# Nanobody recognition of a YdhG-like domain-containing protein

The target is a YdhG-like domain-containing protein, and the binder is a nanobody.

Target sequence: MVDKTTDRQAEPRLLSGGNPQIAKGEGDGPVQAYIAAMPGWKSEVGRRLDGLIMRTVPDAHKAVKWNSPLYGMKGDGWFLGIHCFNKYIKVAFFRGAGLKPVPSGESKTAETRYFHIHEEDEIDEAQFTEWVKQASLLPGEKM

Starting nanobody sequence: QVQLQESGGGLVQPGGSLRLSCAASGTISKRHVMGWYRQAPGKERELVASINVFFPDQYAESVEGRFTISRDNVKNTLYLQMNSLKPEDTAMYYCRDFKTDSWGQGTQVTVSS

A model of the two together, with the target as the first chain:
């Protein structure tokens, strides 16, 4: 007599908004674990964003802190973060007020601006790449 | 360095409410990322809620809609409002400041039966 089902396997827990819970860590490994755990359509978008960021700024350092992928320049803090919500992905430009054009998503801080990506959106890769390039040249957020 | 002290735990009936407080003895700013963790006997410490100026407050799925994290920067205090408590919420609750990686000593929450 075969035993009944056991829980198939542990998957990363999702926090409110469907944001993956990934242990804090430096480097590509934790970031790739986050991207793989992103729900549904968001995982492919996460891979695409990571690729665009690293192609644009090959020297960027990445980490997961806060259950969020962060990208920054060594010794200069973070310029970009990614966070999942139920209906969209939020990209934070921590110095977004200094970008041309300024990303439209306002924040509660003077400098941070957001770029939101919904399932039906076509991502303007040229615009995103230009923002990443500009952001990488500004002083980062020392969270 | 920030020193943290939790309070407000206790024994409560299922469906009840408690408000946990975490007093910080060092200067914290609204940019400090802080959170609440819990640990039941024999289990690993798990994130319950966190507060961050850059991203929305985060909650474990099991507490979403029932628990609310907040912070009073004048009093230098982090709060966790816990409503609709369940026996599964029984645990030692810890406050954490992520910037300094500081932990409090914990406060026990027990939801009867």
């Amino acid at each position: 007599m075969v035993d009944k089902t056991t829980d198939r396997q542990a998957e990363p827990r999702l926090l409110s908004g469907g944001n993956p819970q990934i242990a804090k860590g430096e480097g590509d490994g934790p970031v790739q674990a986050y991207i793989a755990a992103m729900p549904g359509w968001k995982s492919e978008v996460g891979r695409r964003l990571d690729g665009l960021i690293m192609r644009t700024v090959p020297d960027a350092h990445k980490a997961v802190k806060w259950n969020s992928p962060l990208y920054g320049m060594k010794g200069d803090g973070w310029f970009l973060g990614i966070h999942c919500f139920n209906k969209y992905i939020k990209v934070a430009f921590f110095r977004g007020a200094g970008l041309k054009p300024v990303p439209s998503g306002e924040s509660k801080t003077a400098e941070t601006r957001y770029f939101h990506i919904h399932e039906e959106d076509e991502i303007d890769e040229a615009q995103f790449t230009e923002w990443v390039k500009q952001a990488s040249l500004l002083p980062g957020e020392k969270m | 360095q920030v020193q943290l002290q939790e309070s407000g735990g206790g024994l409560v009936q299922p469906g009840g409410s408690l408000r946990l407080s975490c007093a910080a003895s060092g200067t914290i700013s609204k940019r400090h990322v802080m959170g609440w963790y819990r640990q039941a006997p024999g289990k690993e410490r798990e994130l319950v809620a966190s507060i961050n100026v850059f991203f929305p407050d985060q909650y474990a799925e099991s507490v979403e809609g029932r628990f609310t994290i907040s912070r009073d920067n004048v009093k230098n205090t982090l709060y966790l409002q816990m409503n609709s408590l369940k026996p599964e919420d029984t645990a030692m609750y810890y406050c954490r400041d992520f910037k300094t990686d500081s932990w409090g000593q914990g406060t026990q929450v027990t939801v009867s039966s």

Every complex described here is a computer model, and every statement about how well a design binds is likewise a calculation, not a laboratory measurement.

## Position 55 in CDR2, with the tips of CDR1 and CDR3

Round 1 makes one mutation, F55→L, in the binder's second binding loop, CDR2. In the starting design, F55 lies against the target's S68, G81, H83 and A92. Computed against that design, F55→L is positive for binding, a plain predicted gain, and it becomes the working design. L55 now contacts the target's W66, S68 and F94, while the neighboring P56 gains contacts with H83 and K90. A likely reason is that leucine stays greasy but is smaller than phenylalanine, so it can settle against a different set of target side chains.

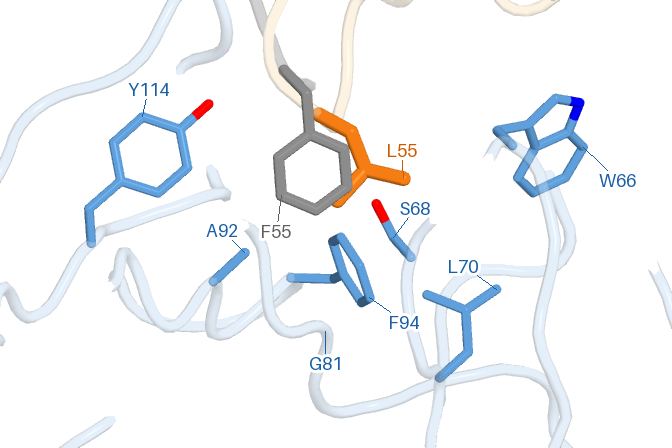
Close-up of F55→L, with the old side chain gray, the new one orange and target residues W66, S68, L70, G81, A92, F94 and Y114 blue. The close-ups each come from a single predicted structure, whose polar contacts are dashed; only those that persist from model to model count as bonds in the text.

Round 2 combines R31→G and V33→M in CDR1 with F98→Y in CDR3. In the working design, R31 forms a salt bridge with the target's E141, while V33 and F98 both rest on the target's W66. For these three mutations and predicted binding to the target, the direction is none, and the working design stays. G31 has no lasting contact, but M33 reaches M143 as well as W66, and Y98 still covers W66. Perhaps the longer, greasy methionine makes up for the lost charge pair, though the round cannot separate the three.

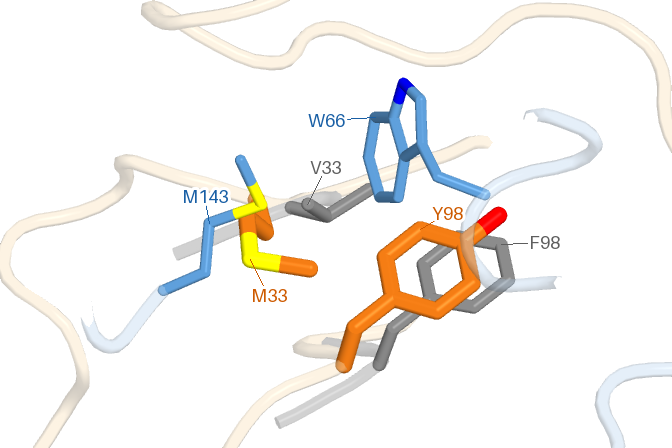
Close-up of V33→M and F98→Y, with target residues W66 and M143.

## Position 58, facing L15 and N19

Round 3 combines L55→F, Q58→D and K99→Q. L55 holds the contacts gained in round 1. Q58, also in CDR2, lies against the target's L15 and H83, and its side chain hydrogen-bonds to N19 and to the backbone of W66. K99, in CDR3, only grazes M143. Judged against the working design, this variant's predicted hold on the target is far looser, so it is set aside. F55 returns to the S68, G81, H83 and A92 surface, D58 keeps L15 and bonds to H83 but loses N19, and Q99 touches no more than K99 did. Aspartate is shorter than glutamine and negatively charged, which may suit this spot poorly, but the three mutations are not separated.

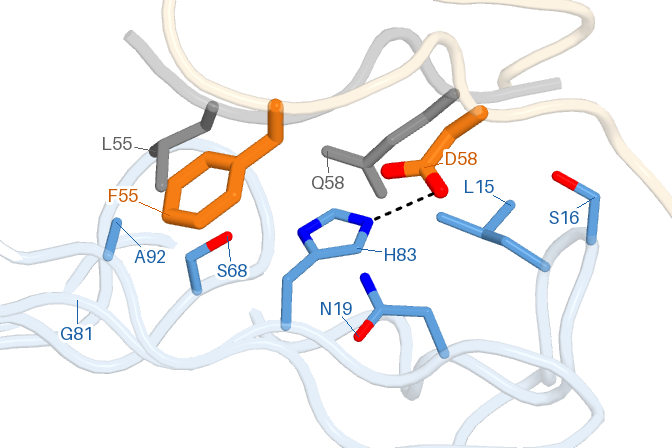
Close-up of L55→F and Q58→D, with target residues L15, S16, N19, S68, G81, H83 and A92.

Round 4 tests position 58 alone with Q58→R, replacing the same glutamine and its contacts with L15, H83, N19 and the W66 backbone. Q58→R is a large predicted loss for binding, and the working design is unchanged. The model does not settle on a reliable placement, so there are no new contacts to read. Arginine is longer than glutamine and positively charged, and it probably cannot take over the neutral side chain's role.

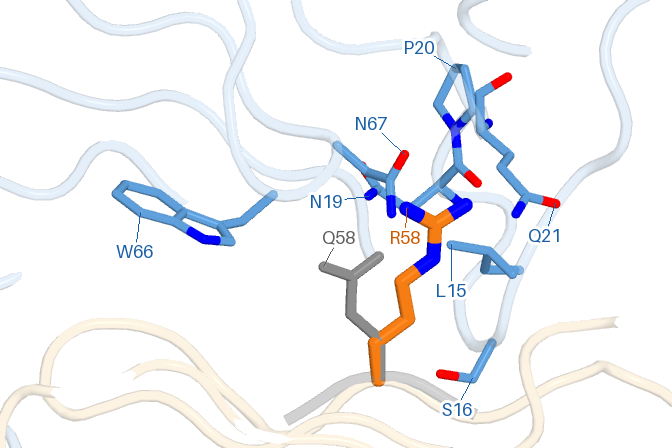
Close-up of Q58→R, the variant laid onto the earlier design's pose, with target residues L15, S16, N19, P20, Q21, W66 and N67.

## Along CDR2, from position 53 to 59

Round 5 combines F54→N, P56→E and Y59→G. F54 sits against the target's F94, E141 and M143, and its backbone hydrogen-bonds to Y114. P56 touches H83, F85 and K90, and the backbone of Y59 hydrogen-bonds to S16. Computed against the working design, the trio is strongly negative for predicted binding and is not kept. No trustworthy pose emerges, so the contacts cannot show which mutation matters most. One plausible contributor is N54, which is smaller and more polar than the phenylalanine it replaces.

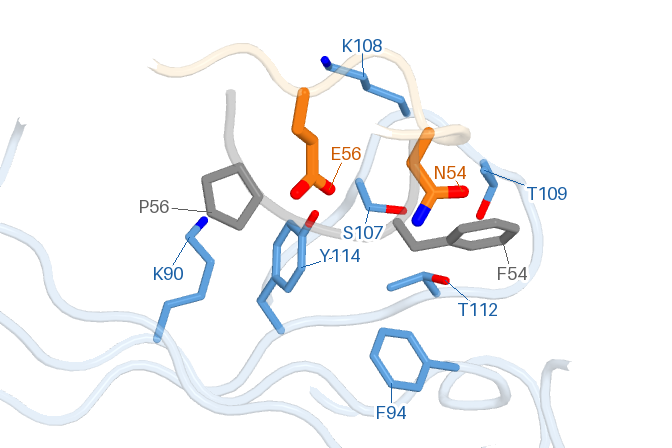
Close-up of F54→N and P56→E, the variant laid onto the earlier design's pose, with target residues K90, F94, S107, K108, T109, T112 and Y114.

Round 6 combines R31→Y, V53→A and F98→W. R31 again provides the salt bridge to E141, V53 rests on the target's T109, and F98 covers W66. Predicted binding to the target shows no clear direction here, and the working design stays. Y31 finds no stable partner and A53 makes only slight contact with K108 and T109, while W98 still covers W66. The preserved contact at 98 may help explain the level result, since tryptophan is also large and aromatic.

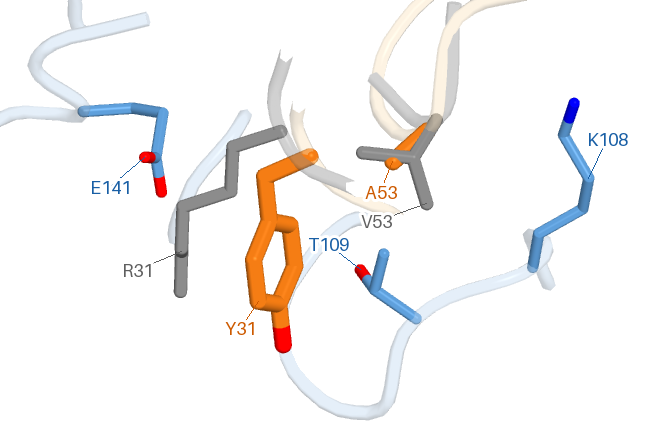
Close-up of V53→A and R31→Y, with target residues K108, T109 and E141.

Round 7 combines R31→G, D57→T and Y59→L. R31 bridges to E141, D57 forms a salt bridge with the target's K108, and Y59 makes its backbone bonds to S16. Judged against the working design, the variant's hold on the target is predicted to be looser, a plain loss, and it is dropped. G31 has no lasting contact, T57 only brushes H83, and L59 keeps one backbone bond to S16. Both charge pairs are gone, because neither glycine nor threonine carries a charge, and this may contribute to the loss.

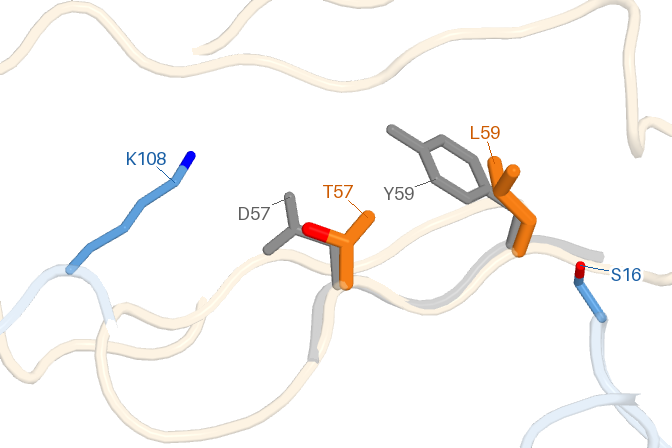
Close-up of Y59→L and D57→T, with target residues S16 and K108.

Round 8 combines R31→Q, F54→L and Y59→T. The residues replaced are the partner of E141, the aromatic side chain against F94, E141 and M143, and the tyrosine whose backbone bonds to S16. The combination is a large loss for predicted binding, and the working design stands. Q31 loses its partner, yet L54 and T59 keep every listed contact of the residues they replace. The contacts therefore do not account for so large a drop. The loss of two aromatic rings is a possible factor, but only that.

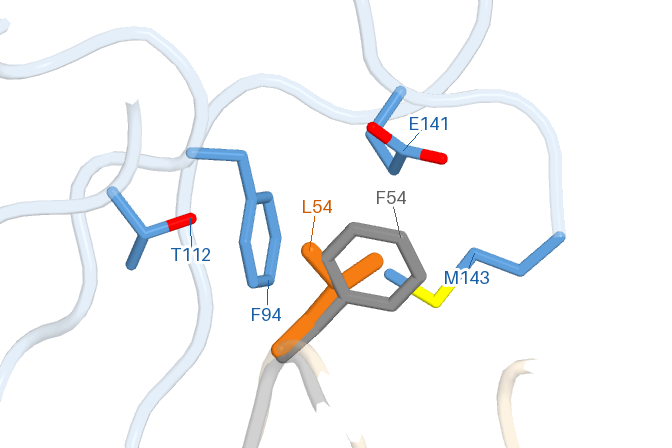
Close-up of F54→L, with target residues F94, T112, E141 and M143.

Round 9 combines V33→Y, V53→L and L55→V. V33 rests on W66, V53 on T109, and L55 on W66, S68 and F94. Computed against the working design, the set is strongly negative for predicted binding and is not carried forward. The model gives no dependable pose, so the contacts offer no explanation. All three mutations change side-chain size, and a poorer fit is a reasonable guess.

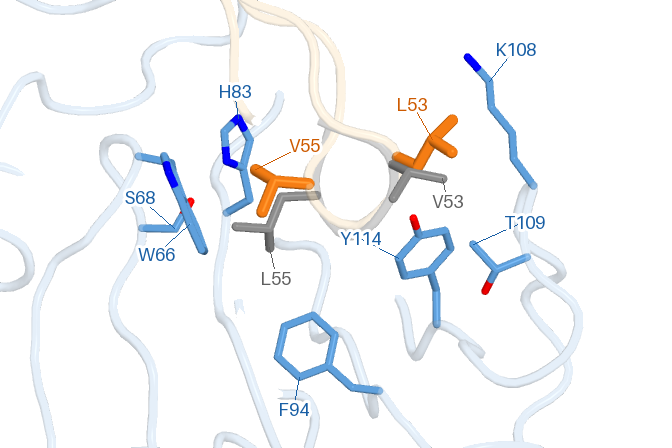
Close-up of L55→V and V53→L, with target residues W66, S68, H83, F94, K108, T109 and Y114.

## The surface around W66

Round 10 combines N52→W, L55→F and F98→L. N52, in CDR2, only skims the target's W66 and K108, L55 lies on W66, S68 and F94, and F98 covers W66. For these mutations and predicted binding to the target, the direction is strongly upward, and the variant becomes the working design. W52 now rests on W66 and M143, F55 spreads over S68, G81, I82, H83, K90 and A92, and L98 stays on W66. K99 also gains W66, although D57 loses its salt bridge with K108. The large aromatic surface of W52 is a likely contributor, but no variant tests it alone.

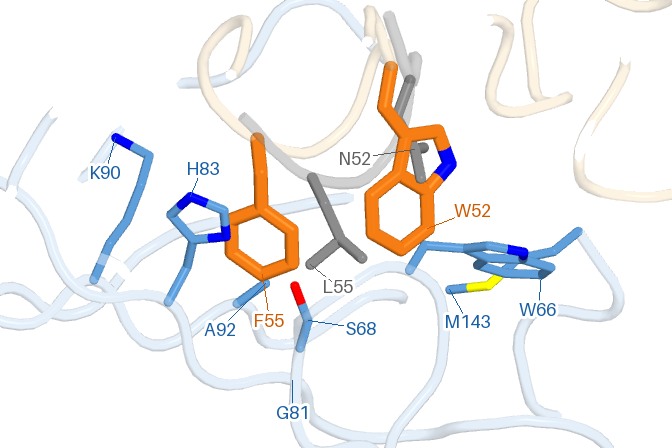
Close-up of L55→F and N52→W, with target residues W66, S68, G81, H83, K90, A92 and M143.

Round 11 combines F55→Y, P56→S and Q58→V. F55 has the broad contacts just described, P56 touches H83, F85 and K90, and Q58 contacts L15 and H83 while hydrogen-bonding to N19. Judged against the working design, this variant's predicted hold is far looser, and it is rejected. No reliable pose is available. Valine cannot form the side-chain hydrogen bond that glutamine makes to N19, which may be part of the cause.

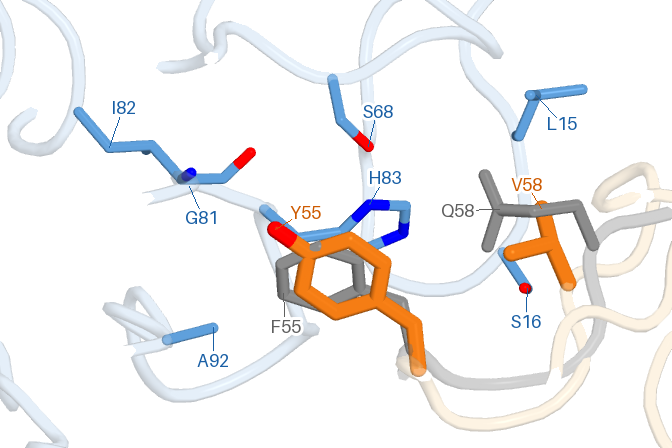
Close-up of F55→Y and Q58→V, with target residues L15, S16, S68, G81, I82, H83 and A92.

Round 12 combines F55→I, P56→G and K99→Q. F55 and P56 have the same contacts as before, while K99 touches W66 and M143 and its side chain hydrogen-bonds to the M143 backbone. Together the mutations are a plain predicted gain for binding, and they form the new working design. I55 contacts H83 and F94, and its backbone hydrogen-bonds to K90. G56 makes no lasting contact, and Q99 keeps only W66. W52 adds S68, while V53 and F54 both reach T109. Isoleucine is greasy yet smaller than phenylalanine, which may let the neighboring residues sit closer.

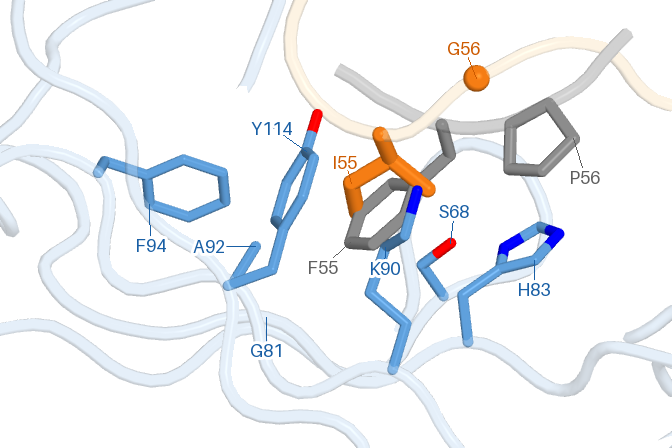
Close-up of F55→I and P56→G, with target residues S68, G81, H83, K90, A92, F94 and Y114.

## Positions 55 and 58 beside W52

Round 13 combines R31→N, V33→I and I55→V. R31 bridges to E141, V33 rests on W66, and I55 has the contacts just described. Computed against the working design, the trio is strongly negative for predicted binding, so the design stays as it is. N31 loses its partner and I33 remains on W66. V55 keeps H83 and the backbone bond to K90 but exchanges F94 for F85. Valine is smaller than isoleucine and may fill this site less well, though the contacts alone do not explain the size of the loss.

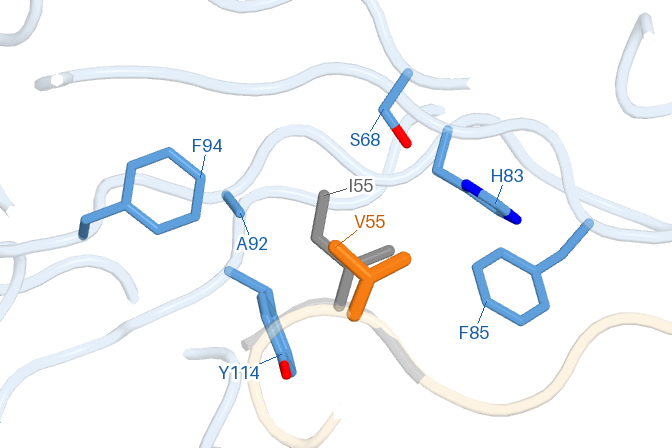
Close-up of I55→V, with target residues S68, H83, F85, A92, F94 and Y114.

Round 14 tests I55→R alone, replacing the isoleucine that contacts H83 and F94. Predicted binding to the target moves strongly downward, and the mutation is not kept. The whole pose shifts: R55 only grazes K90 and Y114, F54 loses T109 and its backbone bond to Y114, and Q58 loses N19. A positive charge placed near the target's positively charged K90, where a greasy side chain had been, is a likely cause.

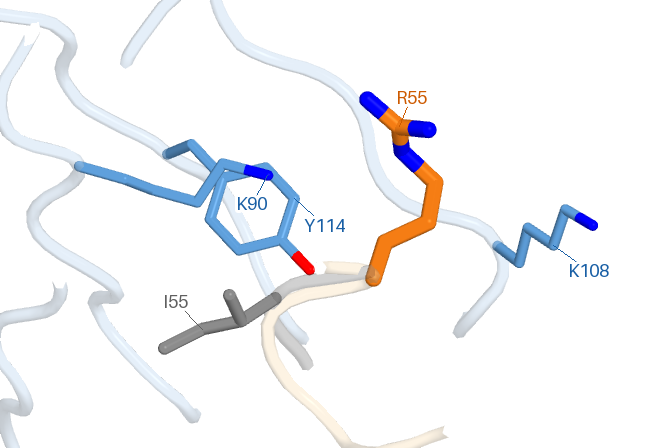
Close-up of I55→R, the old binder laid onto the new pose, with target residues K90, K108 and Y114.

Round 15 combines I55→V, Q58→R and Y59→L. I55 contacts H83 and F94, Q58 contacts L15 and H83 and bonds to N19, and Y59 makes its backbone bonds to S16. The combination is a large predicted loss for binding, and the working design is retained. V55 keeps only H83. R58 touches L15, H83 and F85 but no longer bonds to N19, while L59 keeps both bonds to S16. As in round 4, the longer, charged arginine seems a poor substitute for glutamine.

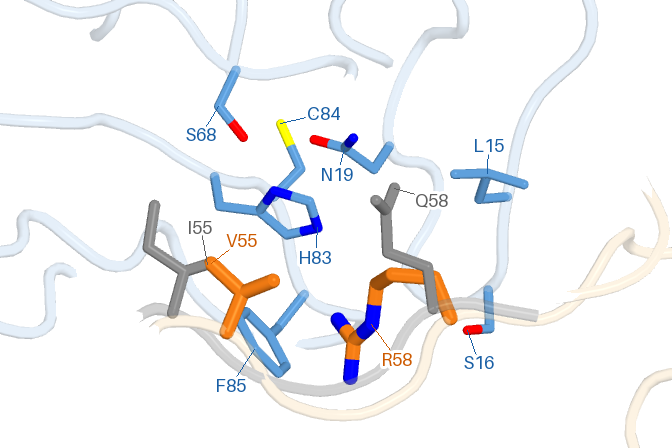
Close-up of Q58→R and I55→V, with target residues L15, S16, N19, S68, H83, C84 and F85.

The best design overall is therefore the one from round 12, predicted to bind far better than the starting nanobody. It differs by N52→W, F55→I, P56→G, F98→L and K99→Q.

Best design sequence: QVQLQESGGGLVQPGGSLRLSCAASGTISKRHVMGWYRQAPGKERELVASIWVFIGDQYAESVEGRFTISRDNVKNTLYLQMNSLKPEDTAMYYCRDLQTDSWGQGTQVTVSS

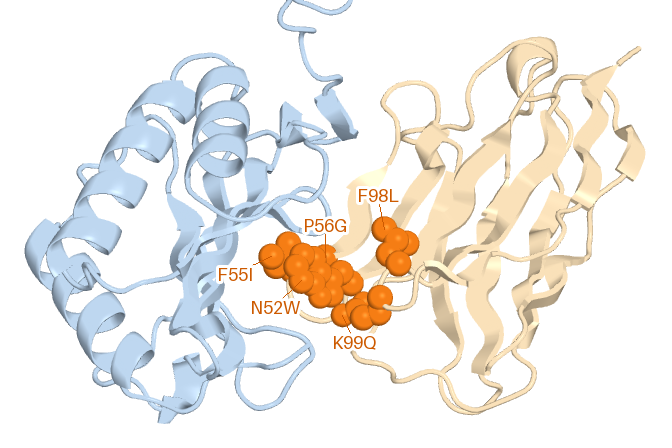
The whole final complex, with the target pale blue, the binder pale orange and the side chains that differ from the start shown as orange spheres.

## What this target wants from a binder

The predictions favor a CDR2-centered interface. Position 58 wants glutamine, which is neutral and able to bond to N19 while lying against L15 and H83. Arginine fails there alone, and aspartate and valine appear only in losing combinations. Position 55 wants a greasy side chain of the right size. Leucine improves on phenylalanine alone, and isoleucine arrives with a gain, but phenylalanine also appears in the strong gain beside W52. Valine appears only in losing sets, and arginine is costly by itself.

A large aromatic at 52 looks valuable against W66 and M143, though its effect is never isolated. Position 98 tolerates several greasy or aromatic side chains, all of which keep W66 covered. F54 is best left alone, since both its replacements fall in strongly losing combinations. Y59 also looks worth keeping, with similar doubt.

The salt bridges matter less clearly. Replacing R31 accompanies two level results as well as several losses, and the D57 bridge to K108 disappears in the round with the largest gain. The clearest thing to avoid is a positive charge at 55 or 58.